The site on this ribonuclease P protein component, from a Flavobacteriaceae bacterium, poses a problem of mixed chemistry. Its helices, strands and loops are crowded with flexible, positively charged lysines, with a few hydrophobic side chains among them. A binder has to cover part of that surface while making up for the water it strips from polar groups.

Target sequence: MSVILSSNNKLKSAKTIDLLFSKGKYLKVPGFSLVYLKQQKKNPCGLCVGFSVGKKNQALAVNRNKTKRLMRESFRLCSGAVLNSKKTYYNLMFLCLESNPPSFSVVSDKIKSLLLSFAEAIKND

Starting design, a 73-residue minibinder: QEEREERRRELREEFEKLLEEAGSESNGPVDGDAVFKFFEENDVDDDELEELMDYYAEYAQERARELRELQSQ

All structures and outcomes here are computed, with each ranking based on a predicted interface and none on an experiment. Each candidate is compared with the working design, the highest-ranked sequence up to that point, and swaps always refer to the binder. The starting design cannot be placed reliably on the target, so its residues have no assignable contacts.

The first candidate makes the swap Q61V in helix 3 of the binder. It ranks lower than the start. The valine, which trades a polar amide for a small branched hydrocarbon, leaves the placement unresolved, so there are no contacts to explain the drop.

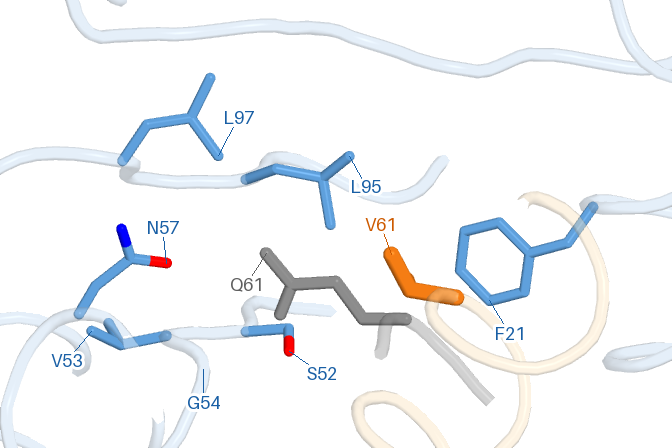
Q61V with target F21, S52, V53, G54, N57, L95 and L97, showing the old side chain in gray, the new one in orange and the target in blue. The close-ups each come from a single predicted structure, whose polar contacts are dashed; the text goes by what most predictions agree on, which may be fewer bonds.

E16F+L49M+Y56W+E58W changes one position in helix 1 and three in helix 3, none with known partners. The set is predicted to impair binding. Added aromatic bulk yields no defined complex, and the loss cannot be traced to any one swap.

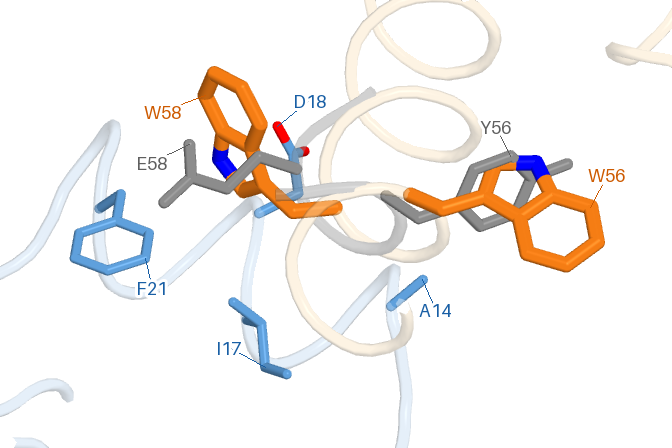
E58W and Y56W near target A14, I17, D18 and F21, with the old binder overlaid on the new pose.

E50S+D54L replaces two acids in helix 3, again without assigned contacts. This candidate ranks lower. Its position also remains uncertain, although shedding negative charge is plausibly unhelpful against so basic a protein.

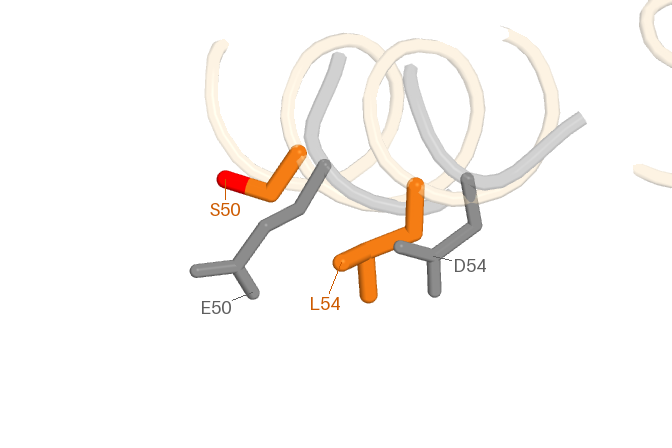
D54L and E50S, with the old binder overlaid on the new pose and no target residue near enough to draw.

F36E exchanges a helix 2 phenylalanine, likewise without known partners, for glutamate. The swap is predicted to boost binding greatly and gives a new working design. The binder now settles into a defined position, with E36 forming a salt bridge to target K15. A carboxylate probably suits this lysine better than an aromatic ring does, and may help orient the whole binder.

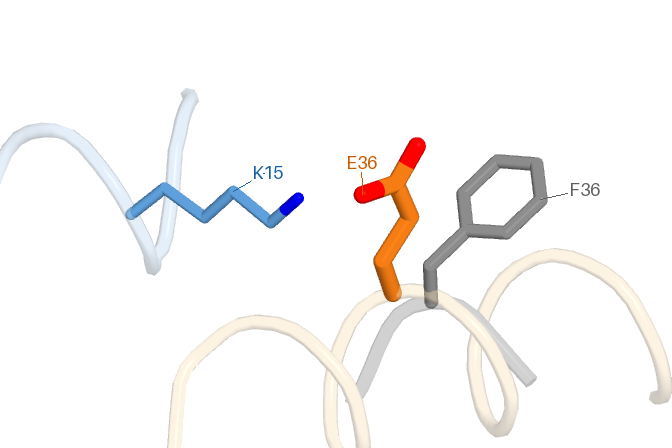
F36E beside target K15.

Q61R alters a glutamine that now lies against target F21 and L95 and hydrogen-bonds to S52 and the G54 backbone. The ranking is essentially unchanged, and the swap is not kept. Arginine preserves the hydrophobic contacts but not the hydrogen bonds. Elsewhere, binder E16 gains a salt bridge while E36 and E58 lose theirs, so gains and losses may offset each other.

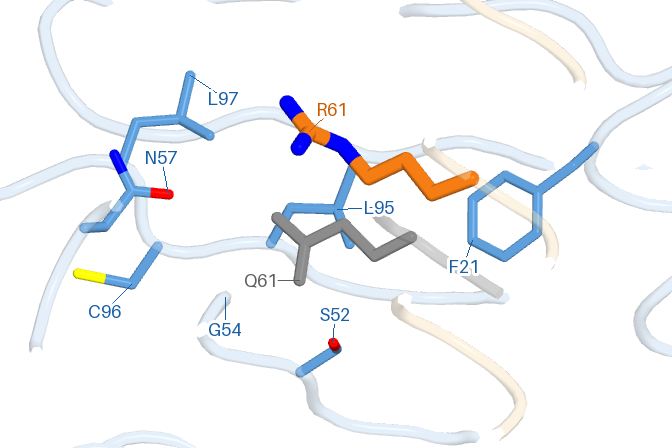
Q61R among target F21, S52, G54, N57, L95, C96 and L97.

In E16Q+E62D, the first glutamate has no persistent partner and the second rests against target K56. The pair is predicted to improve binding and is carried forward. Q16 stays unengaged, whereas D62 contacts target G54 and K56 and hydrogen-bonds to the backbone of K55 and K56. Binder E36 also gains hydrogen bonds to target S13 and the A14 backbone. The shorter acid appears to fit the loop more closely, though neither swap is tested alone.

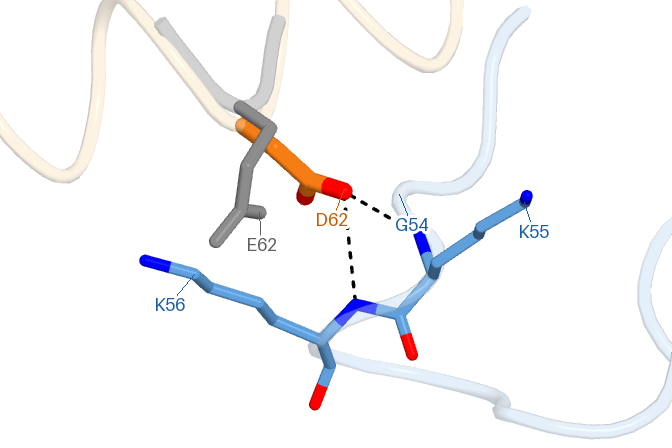
E62D at target G54, K55 and K56.

E20G+M53A+Y56F+R65K changes several contacts at once. Binder E20 pairs with target K55, M53 covers K12, S13, A14 and I17, and R65 grazes K56 and N57. Binder Y56 lies over target A14, I17 and D18, hydrogen-bonding to the last. The candidate ranks lower. G20 and K65 have no lasting contacts, A53 reaches only target K12, and F56 keeps the ring contacts but lacks the hydroxyl for D18. Any of these losses could contribute.

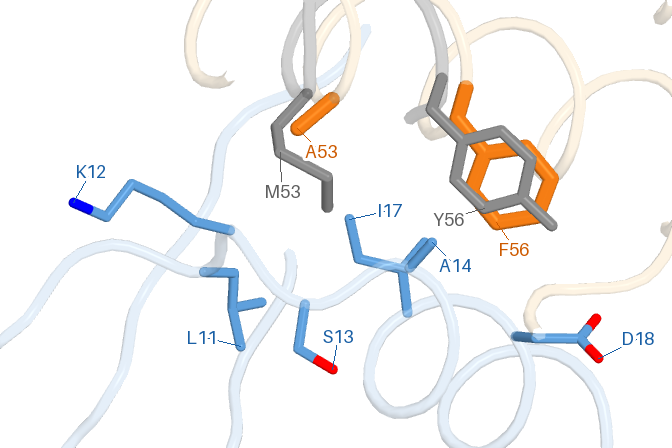
M53A and Y56F with target L11, K12, S13, A14, I17 and D18.

M53Y puts an aromatic ring in place of that same methionine, which spans target K12 to A14 and I17. It is predicted to diminish binding. Tyrosine adds a hydrogen bond to the target K12 backbone but loses I17, and binder E66 parts from target K56. A rigid ring may sit less comfortably here than a flexible aliphatic chain.

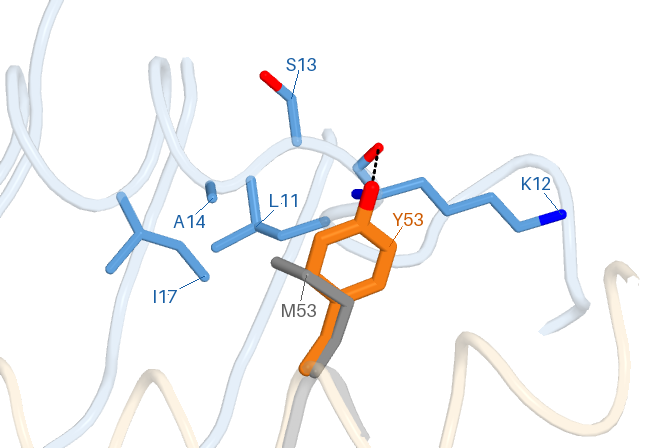
M53Y with target L11, K12, S13, A14 and I17.

D62N converts the aspartate that holds the backbone of target K55 and K56 into an amide of similar size. The result ranks lower. N62 keeps no stable contact with the loop, and binder A57 loses its backbone hydrogen bond to target S52. Because the shape barely changes, the charge likely matters: a carboxylate accepts backbone hydrogen bonds more strongly and is attracted by the nearby lysines.

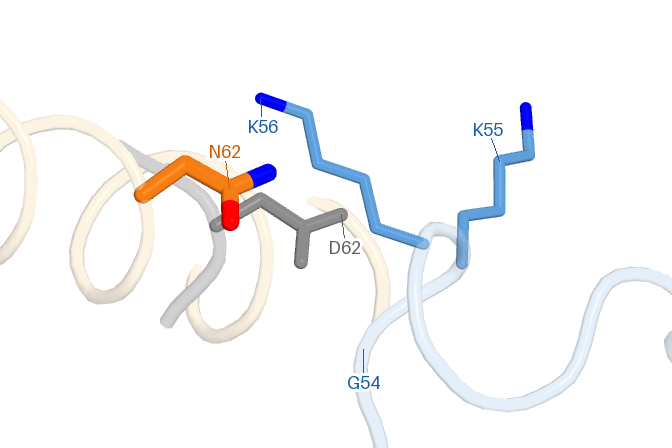
D62N at target G54, K55 and K56.

E36M+D62E+A64Q+R65M involves binder E36, bonded to target S13, A14 and K15, and D62, bonded to the K55 and K56 backbone. Binder A64 touches target F21, while R65 skims K56 and N57. Predicted binding is severely impaired. Both methionines are disengaged and E62 only brushes target K56, although Q64 reaches F21 and S22. Disrupting two polar anchors together is the likely cause, but their shares cannot be separated.

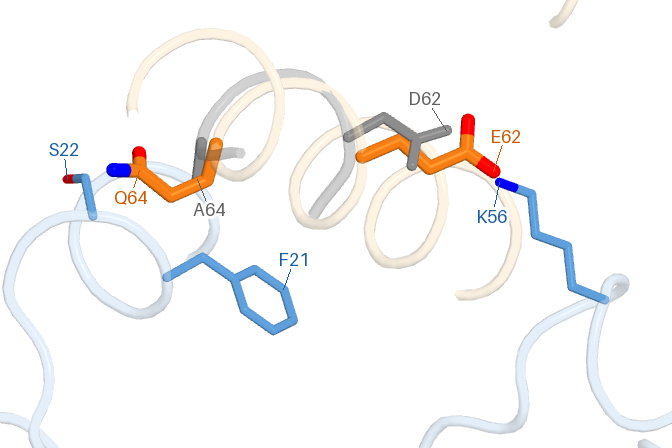
D62E and A64Q near target F21, S22 and K56, with the old binder overlaid on the new pose.

M53L offers a branched side chain where methionine meets target K12, S13, A14 and I17. This candidate ranks higher and becomes the working design. Leucine touches only target K12 and A14, so broader coverage does not explain the gain. Its compact shape may simply fit better, with less flexibility to give up on binding.

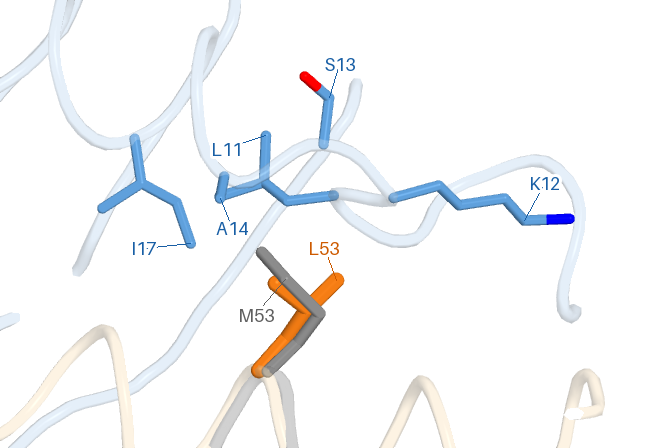
M53L with target L11, K12, S13, A14 and I17.

L53F replaces the new leucine, seated on target K12 and A14, with phenylalanine. It ranks far lower. The ring spreads across target L11, K12, S13, A14 and I17, yet this wider contact does not help. Together with the tyrosine result, this suggests that aromatic bulk disturbs the seating of helix 3.

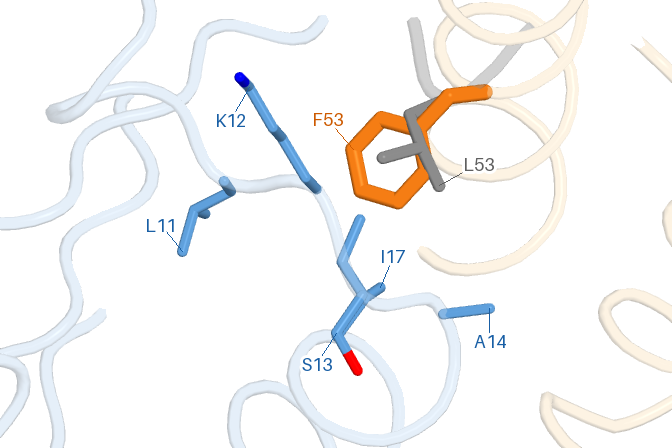
L53F with target L11, K12, S13, A14 and I17.

D31L+E58P changes a binder loop aspartate at the edge of target D18 and a helix 3 glutamate that forms salt bridges with R64 and K68. The backbone of that glutamate also hydrogen-bonds to target S52. The swaps are predicted to impair binding. L31 finds no partner, and P58 makes only glancing contact with target S52, V53 and G54. Proline lacks both the charge and a backbone NH, and tends to distort helices, making it the likelier culprit.

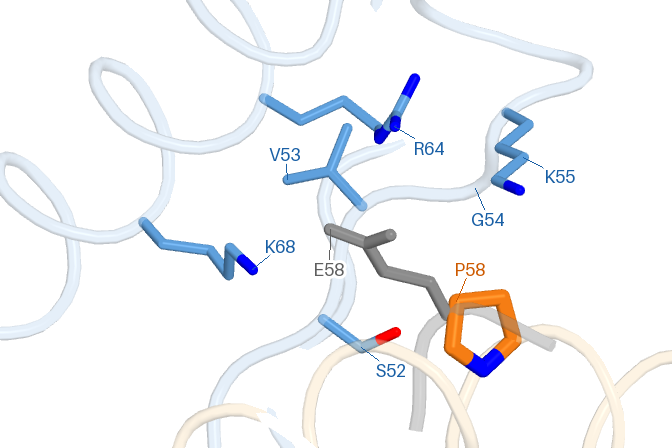
E58P with target S52, V53, G54, K55, R64 and K68.

Q61V returns in the present background, where the glutamine touches target F21 and L95 and hydrogen-bonds to S52 and the V53 and G54 backbone. The ranking holds about level, and the working design stays as it is. Valine contacts target F21 and G54 without those hydrogen bonds. They appear dispensable, perhaps because burying a polar amide costs about as much as its bonds repay.

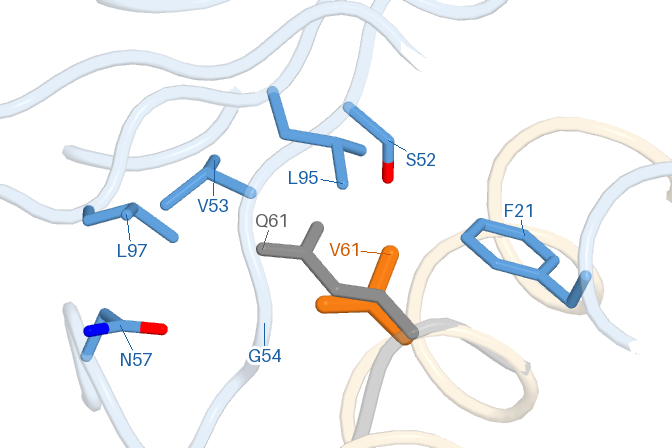
Q61V among target F21, S52, V53, G54, N57, L95 and L97.

L49E+Y56R+A57S+D62I runs along helix 3. Binder L49 grazes target K12, Y56 covers A14, I17 and D18, A57 meets S52 and M93, and D62 holds the K55 and K56 backbone. The combination is predicted to diminish binding sharply. No reliable placement survives. Removing both the tyrosine ring and the loop-binding acid could account for this, though no single swap can be blamed.

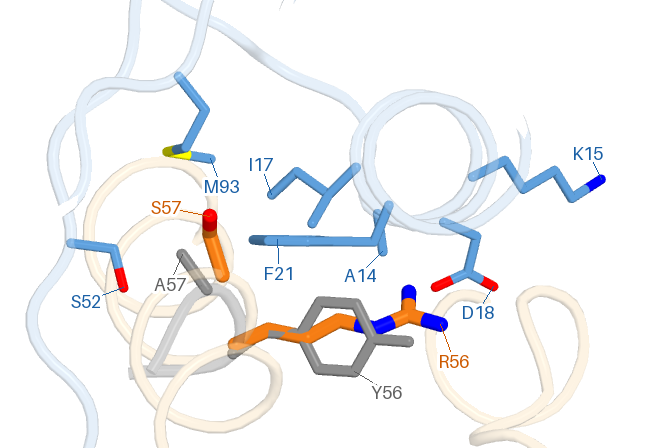
Y56R and A57S near target A14, K15, I17, D18, F21, S52 and M93, with the variant overlaid on the earlier design's pose.

D33E+E58Y alters two salt-bridging acids, D33 facing target K15 and E58 facing R64 and K68. The candidate ranks lower. E33 only skims its lysine, and Y58 lies against target G54, K55 and K56 instead of the basic helix. Although binder D54 picks up target K68, the new contacts apparently do not make up for the original charge pairs.

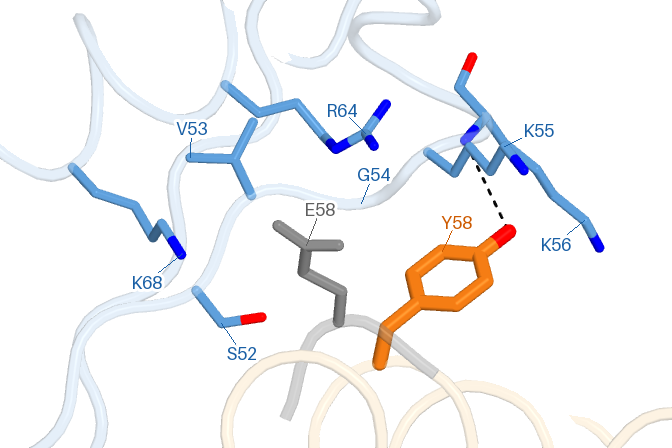
E58Y with target S52, V53, G54, K55, K56, R64 and K68.

D33R+V35S+L53F+A57R affects helices 2 and 3. Binder D33 pairs with target K15, V35 touches A14, L53 rests on K12 and A14, and A57 adjoins S52 and M93. A large loss of binding is predicted. The complex is no longer well defined. L53F is already costly alone, and the arginines may add repulsion near target K15 and crowding where alanine fitted.

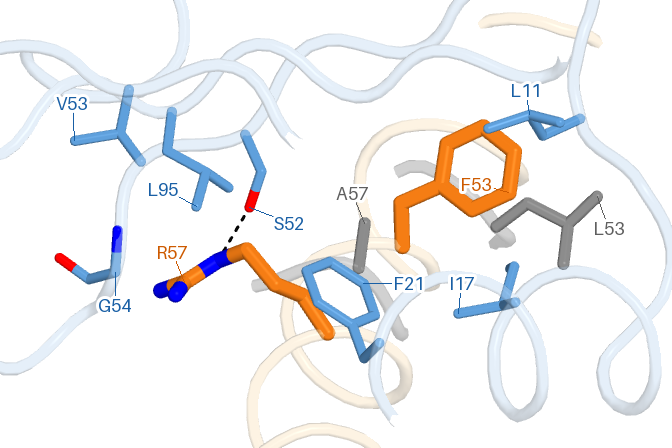
L53F and A57R with target L11, I17, F21, S52, V53, G54 and L95.

L49R+Q61V+A64M+R65Q changes binder L49, which grazes target K12, and R65, which grazes K56 and N57. It also changes Q61, bonded to target S52 through G54, and A64, both of which touch F21. The set is predicted to boost binding and is adopted as the working design. R49 hydrogen-bonds to the target K12 backbone, V61 and M64 contact F21, and Q65 hydrogen-bonds to N57 while touching L97. Binder E36 loses its salt bridge to target K15. Since Q61V alone is neutral, the gain probably needs the other swaps, perhaps through better coverage of the hydrophobic patch and less positive charge near target K56.

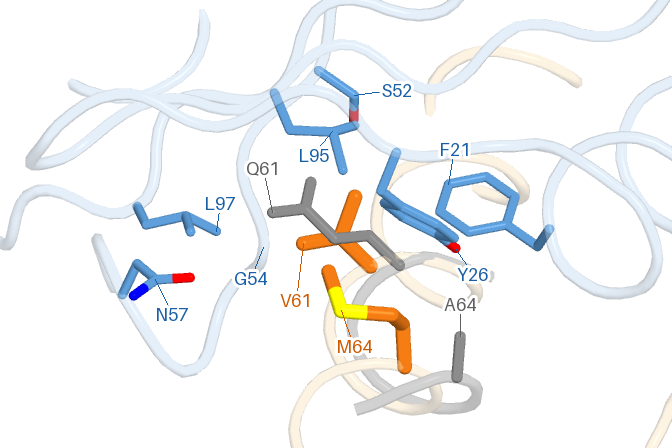
Q61V and A64M among target F21, Y26, S52, G54, N57, L95 and L97.

R49Q replaces the arginine bonded to the target K12 backbone. Predicted binding hardly moves, and the swap is not retained. Q49 makes no lasting contact, while binder E36 trades its contacts with target A14 for a renewed salt bridge to K15. The arginine's hydrogen bond therefore seems to add little overall.

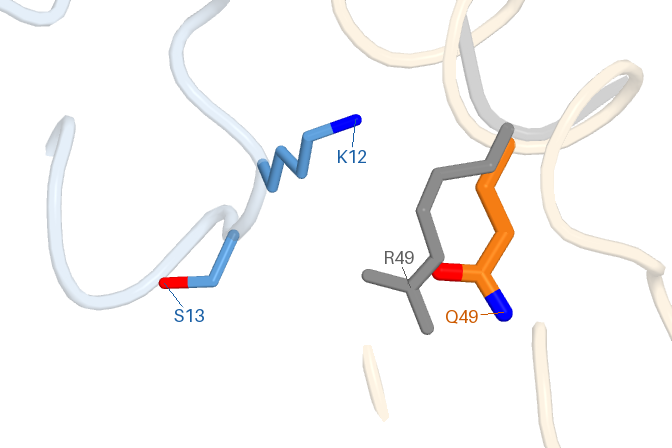
R49Q beside target K12 and S13.

The best design overall carries E16Q+F36E+L49R+M53L+Q61V+E62D+A64M+R65Q. It ranks far higher than the start and has a confidently predicted interface.

Final design: QEEREERRRELREEFQKLLEEAGSESNGPVDGDAVEKFFEENDVDDDEREELLDYYAEYAVDRMQELRELQSQ

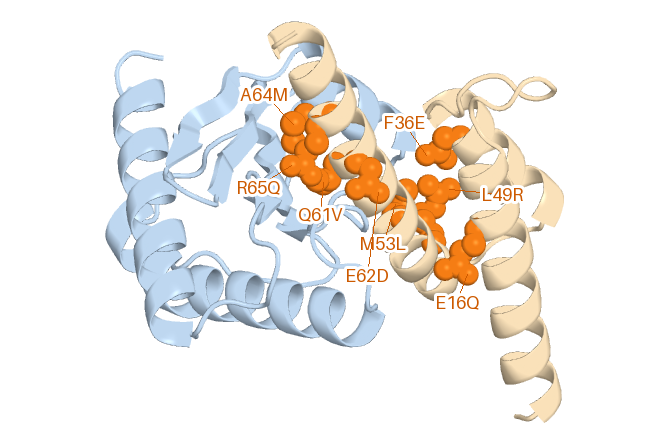
The whole final complex, with the target in pale blue, the binder in pale orange and side chains that differ from the start as orange spheres.

The predictions favor a binder that places acids precisely around a modest hydrophobic center, using helices 2 and 3. The clearest preferences, each supported by a single swap, are glutamate at binder position 36 near target A14 and K15, aspartate at 62 against the K55 and K56 backbone, and leucine at 53 over K12 to A14. Evidence from combined swaps also favors keeping binder D33 for target K15, E58 for R64 and K68, and Y56 for A14, I17 and D18. Around target F21, the favored design uses aliphatic side chains at binder positions 60, 61 and 64, with a neutral glutamine at 65 reaching target N57 and L97. Positions 49 and 61 tolerate some variation.

The predictions argue against aromatic rings at binder position 53 and against neutralizing D62. Less directly, they disfavor replacing E36 or E58 with uncharged residues, placing proline within helix 3 and turning a positive charge toward target K15. Extra contacts alone do not reliably raise the ranking, and the size and charge of each side chain appear to matter more.